Biochemist: The target is a glyoxalase-like domain protein from Nitrosocosmicus, and the binder is an 83-residue minibinder.

Target sequence: MSNNSLNTINYFELPSDNIEQLKGFYSSIFNWEFEKGNDTSDYWYVENAGIKGAILKRRNAEQKPTMYVEVNSLDECVGKAKTAGAEIVLDKQQVSEGYFAILKDPQQNIIGVWEPKS

Starting binder, our first template: DEEEELEEIVELIIAIIEEVLEENDDYDLEELAEEAVEKFKSHGYSISSLISAAYEAMFFALRNGSFDIWLVYQILQELLAEQ

Predicted complex (target, then binder):
Amino acid sequence: MSNNSLNTINYFELPSDNIEQLKGFYSSIFNWEFEKGNDTSDYWYVENAGIKGAILKRRNAEQKPTMYVEVNSLDECVGKAKTAGAEIVLDKQQVSEGYFAILKDPQQNIIGVWEPKS
Amino acid sequence: DEEEELEEIVELIIAIIEEVLEENDDYDLEELAEEAVEKFKSHGYSISSLISAAYEAMFFALRNGSFDIWLVYQILQELLAEQ
Repeated sequence: MSNNSLNTINYFELPSDNIEQLKGFYSSIFNWEFEKGNDTSDYWYVENAGIKGAILKRRNAEQKPTMYVEVNSLDECVGKAKTAGAEIVLDKQQVSEGYFAILKDPQQNIIGVWEPKS
Repeated sequence: DEEEELEEIVELIIAIIEEVLEENDDYDLEELAEEAVEKFKSHGYSISSLISAAYEAMFFALRNGSFDIWLVYQILQELLAEQ
């Protein structure tokens, strides 16, 4: 029952070598509705996937699906991640509205993690 | 003041990213970042201020999506290399 143990995905991104094809695929099987994110049609939002997400143009062959996680405590999260074998891509940064870090899990998937200020 | 200037620089970073993406459909992230950094430097802001604004832009992307966060990260790496 404790909300202090909640660490939830708030956003996801799917890279694509053919955006029209991938939008068509997900529209067909899930009825996802896409909104253009910029004038170049390289970034498309979906709002009806349960959480907000996007399909974007793959610009690096190594780009994989990525998730972003709002955490209750970034210090605790990063500390646990280091012990569990994560690679730190960008260690904790403080910004005006919160804190964030970018990690790679032990299988080299990239995750972004963040904590809002009070 | 500092907060208002930081917000202006963040808006500039976003605008330039959109511009370079529109202009360079065939560029990879490194090429896009190099072009973006060249444009940022022409606006007269210090490298330090641009770095601070890049971190802010990454945070906004993590929370709400906006752009490919990896382009902003690459821009950040280019800026850090110039310090």

Every structure and every binding outcome we discuss is computed; none has been measured at the bench. The first mutant combines Asp25Glu + Met58Lys + Gly65Tyr + Tyr73Met. Which way is affinity predicted to move?

Structural biologist: Sharply downward, by prediction, so the template stays. In it, Asp25, on a loop, pairs with the target's Lys57; Met58, on helix 3, rests against Leu90 and Phe100; Gly65, on a loop, lies near three target tyrosines; and Tyr73, on helix 4, touches Val89. The mutant has no reliable modelled pose, so its new contacts can't be read. Lys58 would put a charge against greasy residues, a plausible problem, but four changes came together.

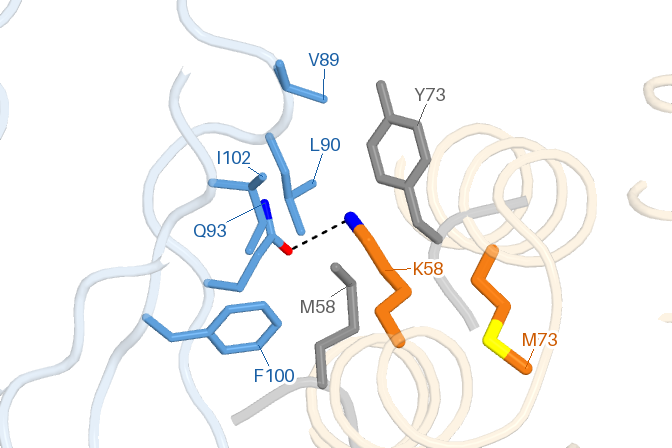
Met58Lys and Tyr73Met, with old side chains gray, new ones orange, and the target's Val89, Leu90, Gln93, Phe100 and Ile102 blue. Each close-up shows one of several predicted models, with close polar atoms joined by dashes; the text counts only contacts that most of the models share.

Biochemist: Next, Leu32Glu + Phe59Leu + Tyr73Val + Leu76Phe. How does it compare with the template?

Structural biologist: Far behind it, in the predictions, and again without a dependable pose. In the template, Leu32 on helix 2 touches the target's Arg59, while Tyr73 and Leu76 on helix 4 meet Val89 and Leu90. Phe59, on helix 3, has the widest reach, from Val95 through Phe100 to Trp114. Leu59 has no aromatic ring to cover that surface, which may contribute, though the other changes could matter as much.

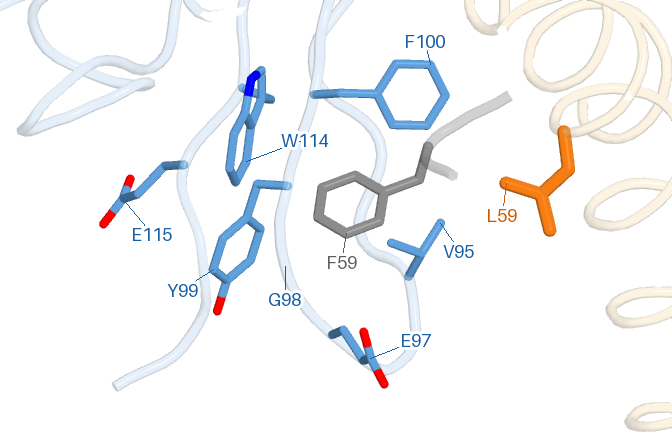
Phe59Leu laid onto the earlier design's pose, with the target's Val95, Glu97, Gly98, Tyr99, Phe100, Trp114 and Glu115.

Biochemist: Now a single change on helix 3, Leu62Met. Is the binder stronger or weaker?

Structural biologist: Much stronger, by prediction, and Met62 joins the template. Leu62 already touches the target's Tyr68, Phe100 and Gly112, and its backbone hydrogen-bonds to Asn10. Met62 keeps all of that and adds Ile102 and Trp114. The likely reason is that methionine's longer, flexible, nonpolar chain covers more of this greasy patch.

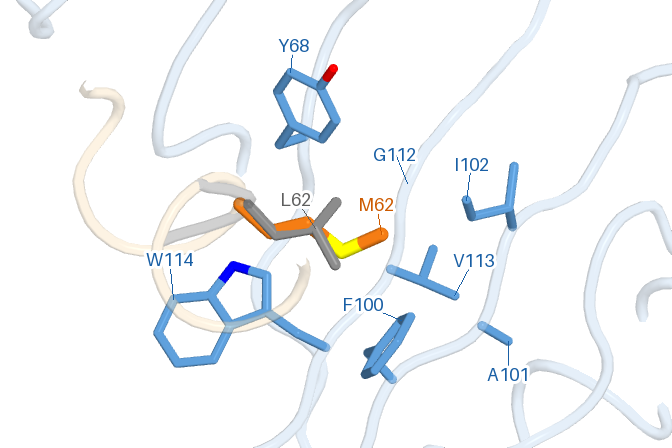
Leu62Met beside the target's Tyr68, Phe100, Ala101, Ile102, Gly112, Val113 and Trp114.

Biochemist: On helix 4, Leu76Phe. Favourable or unfavourable?

Structural biologist: Unfavourable, the model suggests, and the template is unchanged. Leu76 sits against the target's Leu90, and so does Phe76. Elsewhere, Leu21 even picks up a contact with Ser41. The contacts don't explain the loss; the ring's extra bulk may fit less comfortably, but that is a guess.

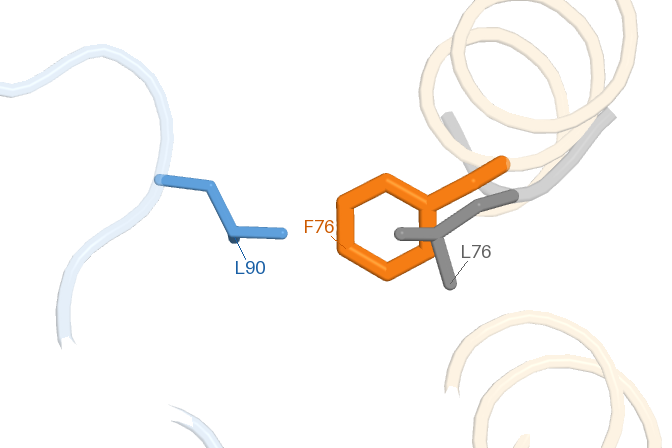
Leu76Phe beside the target's Leu90.

Biochemist: Phe59Tyr, on helix 3, adds only a hydroxyl. Does it help or hurt?

Structural biologist: Neither; predicted binding is about level, so Phe59 stays. Tyr59 keeps every target contact Phe59 had, including Phe100 and Trp114, and its side chain gains a hydrogen bond to the backbone of Glu97. Perhaps the cost of drying the hydroxyl cancels that gain.

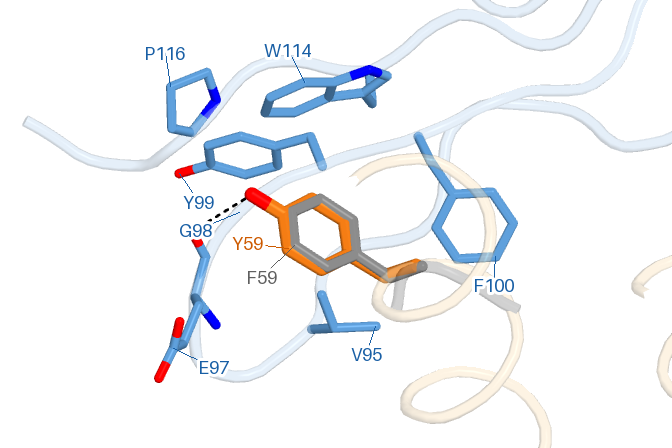
Phe59Tyr among the target's Val95, Glu97, Gly98, Tyr99, Phe100, Trp114 and Pro116.

Biochemist: Then Asp25Glu + Glu30Asp + Met62Phe + Phe67Leu. Tighter or looser?

Structural biologist: Much looser, as predicted, and the template holds. There, Asp25 pairs with the target's Lys57, Glu30 on helix 2 hydrogen-bonds to Asn60, Met62 fills the greasy patch, and Phe67, on a loop, only grazes Glu13 and Tyr43. No trustworthy pose emerges for the mutant. Phe62 is stiffer than methionine and may not fit that patch, but the drop can't be assigned to one change.

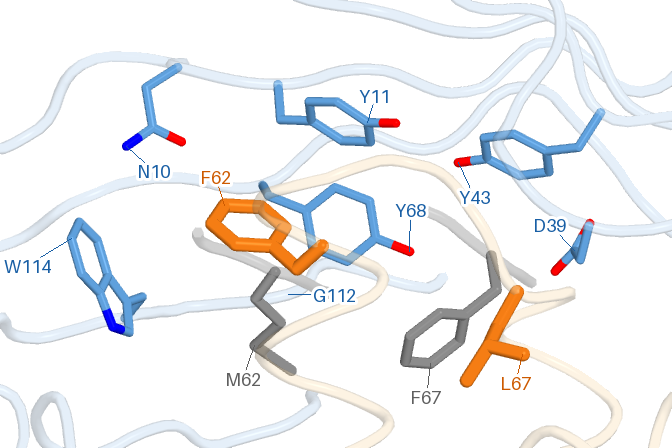
Met62Phe and Phe67Leu near the target's Asn10, Tyr11, Asp39, Tyr43, Tyr68, Gly112 and Trp114.

Biochemist: Arg63Glu reverses a charge on helix 3. Where does affinity go?

Structural biologist: Steeply down, according to the model, so Arg63 remains. In the template, Arg63 forms a salt bridge with the target's Glu97, lies against Trp114 and hydrogen-bonds to Asn10 through its backbone. The mutant's pose is unreliable, but the inference is simple: Glu63 would swap an attraction to Glu97 for a repulsion.

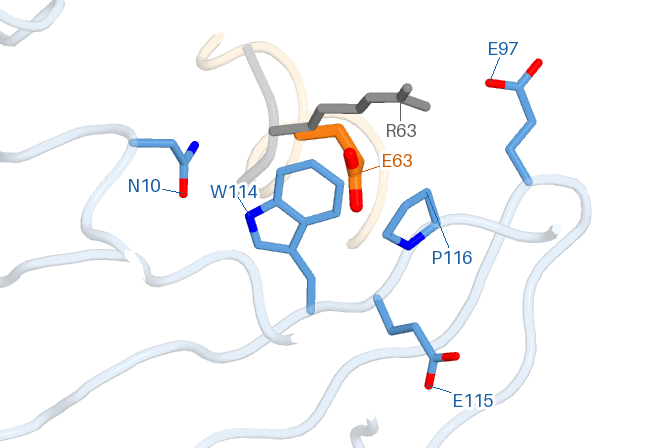
Arg63Glu laid onto the earlier design's pose, with the target's Asn10, Glu97, Trp114, Glu115 and Pro116.

Biochemist: Leu32Met, on helix 2: ahead of the template or behind?

Structural biologist: Roughly level in the predictions, so Leu32 stays. Leu32 touches the target's Arg59, whereas Met32 has no lasting contact. Around it, Asp25 loses its salt bridge with Lys57, while Tyr27 gains contacts with Lys57 and Arg59, and Asp68 pairs with Arg59. These gains and losses may offset one another.

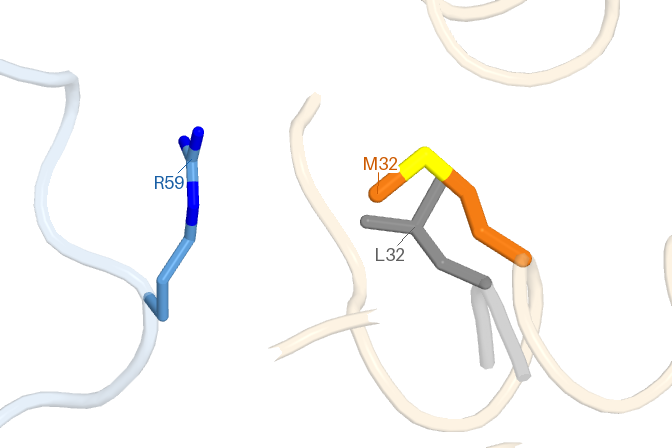
Leu32Met beside the target's Arg59.

Biochemist: Another group: Glu18Val + Leu32Ala + Ala61Lys + Asp68Val. Stronger or weaker?

Structural biologist: Far weaker, by prediction, and not carried forward. In the template, Glu18 on helix 1 touches the target's Asn38, Leu32 meets Arg59, Ala61 on helix 3 is close to Tyr11, and Asp68, on a loop, touches Leu56. The mutant's pose is too uncertain to show what replaces these contacts, and nothing here separates the four changes.

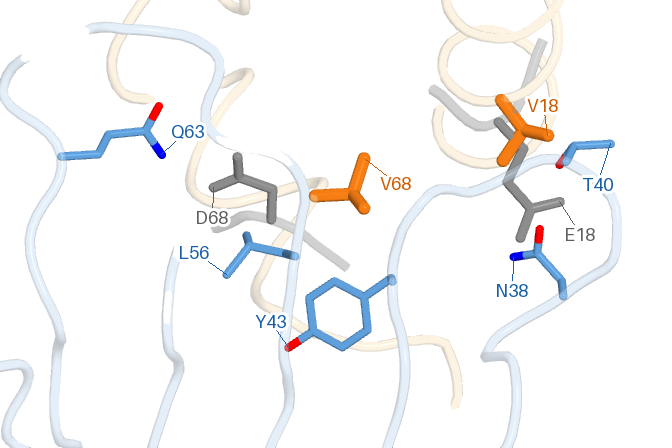
Asp68Val and Glu18Val laid onto the earlier design's pose, with the target's Asn38, Thr40, Tyr43, Leu56 and Gln63.

Biochemist: Tyr55Val, alone on helix 3. Is that good or bad for binding?

Structural biologist: Very unfavourable, by prediction; Tyr55 stays. It touches the target's Leu90, Gln93 and Phe100. Val55 keeps the first two and meets Val95, but loses Phe100. Nearby, Met58 lets go of Leu90 and Phe59 of Gly98. Valine is probably too short to hold this spot together.

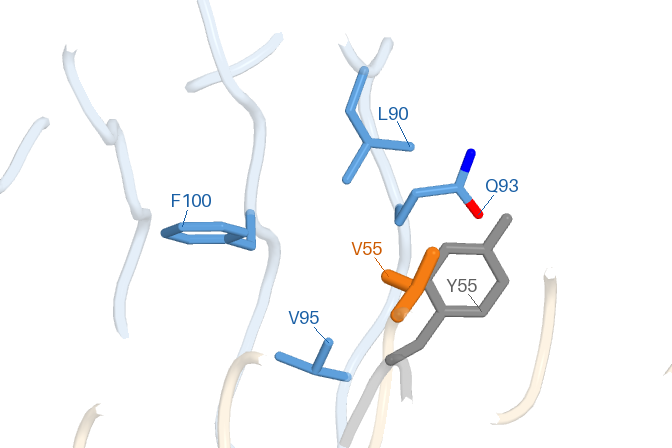
Tyr55Val near the target's Leu90, Gln93, Val95 and Phe100.

Biochemist: Back to helix 4 with Leu76His. Helpful or harmful?

Structural biologist: Harmful, the predictions say, so Leu76 stays. Leu76 rests squarely on the target's Leu90, while His76 makes only marginal contact with it. A polar ring is probably a poor partner for a leucine side chain.

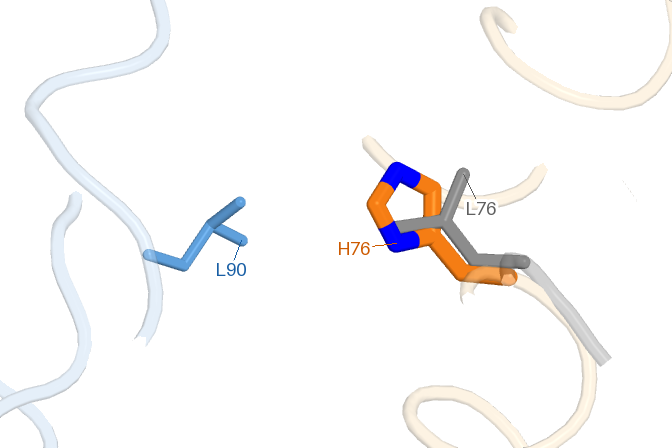
Leu76His beside the target's Leu90.

Biochemist: Now Glu18Gln + Tyr55Leu + Asp68Ser + Ile69Ala. Tighter or looser?

Structural biologist: Tighter, by prediction, and all four changes enter the template. Leu55 keeps the target's Gln93 and Phe100 but gives up Leu90. Gln18 and Ser68 sit more lightly on the target than Glu18 and Asp68 did, and Ala69, on helix 4, still touches Tyr68. Ser66 gains a hydrogen bond to Tyr45, while Asn64 loses a backbone one to Lys52. The contacts don't show which change helps; Leu55 may do better than Val55 because it still reaches Phe100.

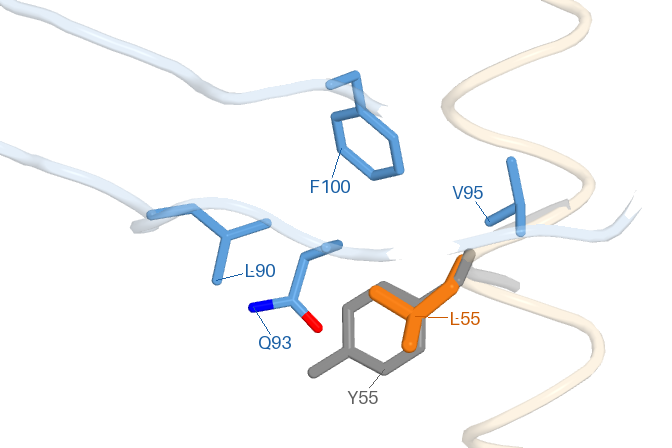
Tyr55Leu near the target's Leu90, Gln93, Val95 and Phe100.

Biochemist: On that new template, Asp26Asn + Leu32Lys + Met58Leu + Ala69Val. Which direction?

Structural biologist: Far downward, in the model, so none is kept. Asn26, on a loop, and Lys32 have no steady target contact. Val69 keeps Tyr68 and gains Glu13, with a backbone hydrogen bond. Leu58 holds only Phe100, where Met58 also touched Leu90 and Ile102; that shrunken greasy contact may matter. Asp25 loses Lys57 too, but it did so with Met32 at no predicted cost.

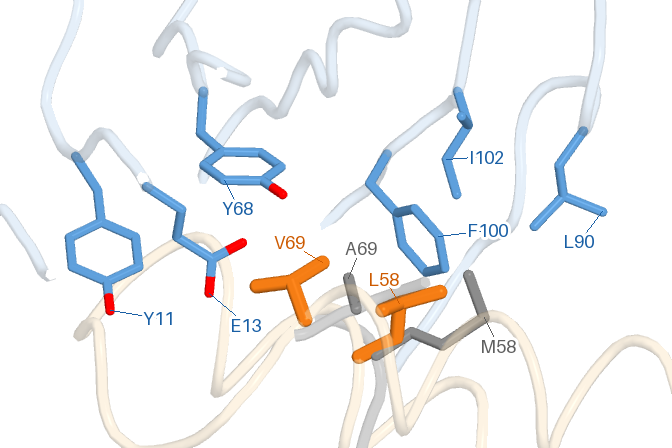
Met58Leu and Ala69Val near the target's Tyr11, Glu13, Tyr68, Leu90, Phe100 and Ile102.

Biochemist: And Leu21Phe + Leu32Ala + Tyr73Phe + Leu76Glu, against the template?

Structural biologist: Far behind, as predicted, and the template stands. Phe21, on helix 1, only brushes the target's Ser41, and Ala32 loses Arg59. Phe73 keeps Val89 and adds Ile102. Glu76 barely meets Leu90, where a charge is likely unwelcome. Arg63 does regain its Glu97 salt bridge, but Asp25 loses Lys57. The blame can't be divided.

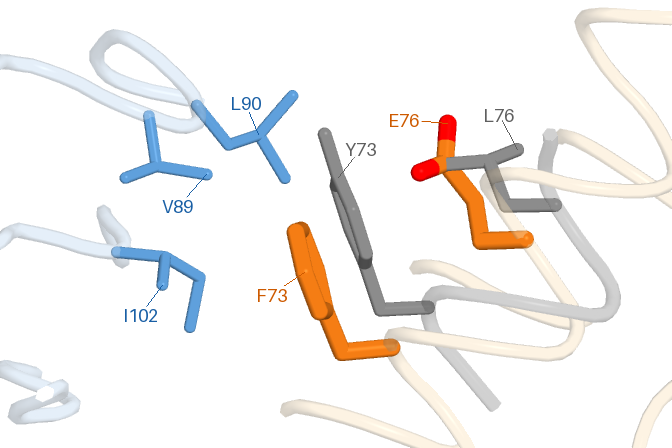
Tyr73Phe and Leu76Glu near the target's Val89, Leu90 and Ile102.

Biochemist: Next, Leu55Phe + Glu56Asp + Gly65Tyr + Ser68Asp. Stronger or weaker?

Structural biologist: Much weaker, by prediction, with no settled pose; the template is kept. There, Leu55 touches the target's Gln93 and Phe100, and its helix 3 neighbour Glu56 hydrogen-bonds to Ser96. Gly65 and Ser68, on the loop, lie close to several target tyrosines. Asp56 is one carbon shorter and might not reach Ser96, but any of the four could be responsible.

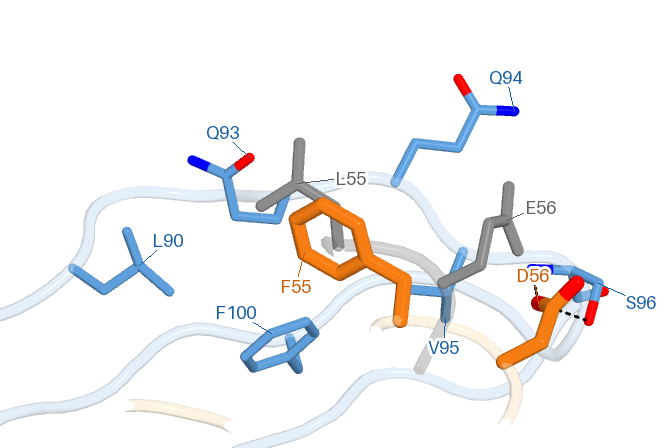
Leu55Phe and Glu56Asp near the target's Leu90, Gln93, Gln94, Val95, Ser96 and Phe100.

Biochemist: Phe59Tyr returns, with Glu22Asp + Asp28Val + Phe67Leu. Favourable?

Structural biologist: No, strongly unfavourable in the predictions, and nothing is carried over. Asp22, on helix 1, loses the target's Thr40, perhaps because it is shorter. Val28, on a loop, has no steady contact, and Leu67 grazes Glu13 and Tyr43 as Phe67 did. Tyr59 hydrogen-bonds to Glu97 but loses Gly98 and Phe100. Since Tyr59 alone was level on an earlier template, it can't simply be blamed.

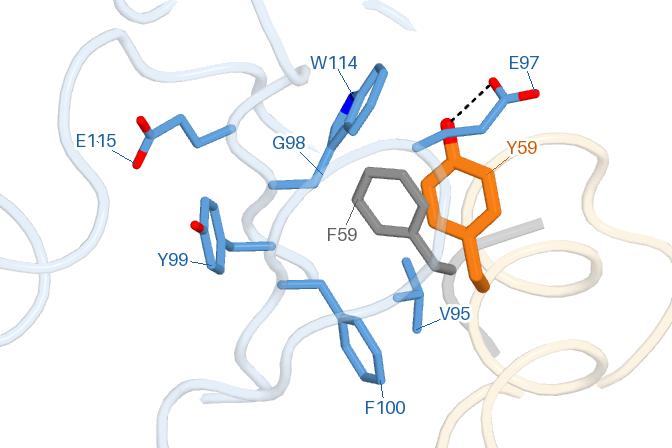
Phe59Tyr near the target's Val95, Glu97, Gly98, Tyr99, Phe100, Trp114 and Glu115.

Biochemist: Last, Glu56Ile on helix 3. Does it help or hurt?

Structural biologist: It hurts, by prediction, so Glu56 stays. Glu56 touches the target's Val95 and Ser96, and its side chain hydrogen-bonds to Ser96, backbone included. Ile56 keeps only Val95. Arg63 gains a backbone hydrogen bond to Asn10 and Tyr73 a contact with Ile102, evidently not enough. Isoleucine's side chain cannot hydrogen-bond, which probably explains the loss.

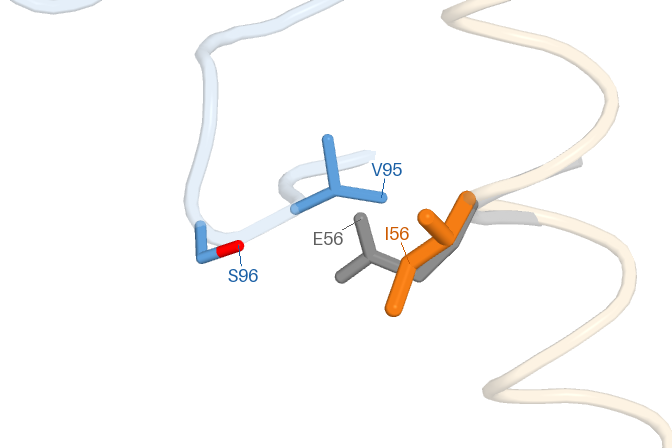
Glu56Ile beside the target's Val95 and Ser96.

Biochemist: So which design finishes best?

Structural biologist: The template carrying Leu62Met + Glu18Gln + Tyr55Leu + Asp68Ser + Ile69Ala, predicted to bind far better than the starting binder.

Final binder: DEEEELEEIVELIIAIIQEVLEENDDYDLEELAEEAVEKFKSHGYSISSLISAALEAMFFAMRNGSFSAWLVYQILQELLAEQ

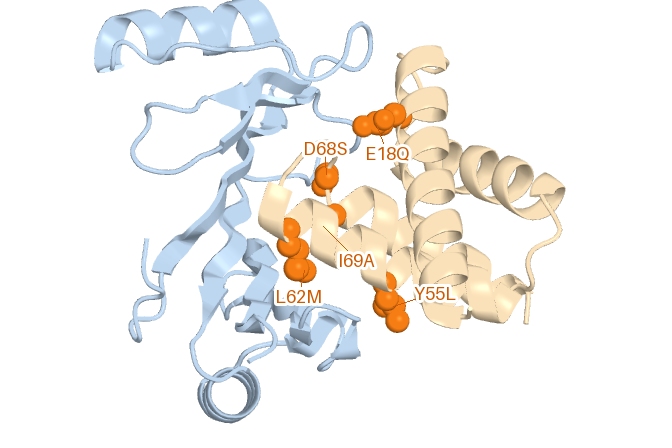
The whole final complex, target pale blue and binder pale orange, with side chains that differ from the start as orange spheres.

Biochemist: What does this target want from a binder, then?

Structural biologist: The predictions favor a greasy helix 3 with polar residues at chosen points. Position 62 has the clearest lesson: a flexible methionine against Tyr68, Phe100 and Ile102. Position 55 needs enough reach for Phe100; leucine sits in the best design, while valine alone fails badly. Position 59 suits an aromatic ring, with phenylalanine and tyrosine level when swapped alone. Met58 is worth keeping, though its replacements were only tried in groups.

Among the polar positions, keep Glu56 for Ser96, and keep a positive charge at 63, near Glu97. On helix 4, leucine at 76 suits Leu90 better than phenylalanine or histidine. Position 32 looks forgiving, at least toward methionine. Avoid acid at 63 and polar groups facing Leu90. Be wary of changing Asp25, Gly65, Phe67 or Tyr73: every mutant that did so is predicted to be much weaker, but always with other changes alongside, so their own roles remain open.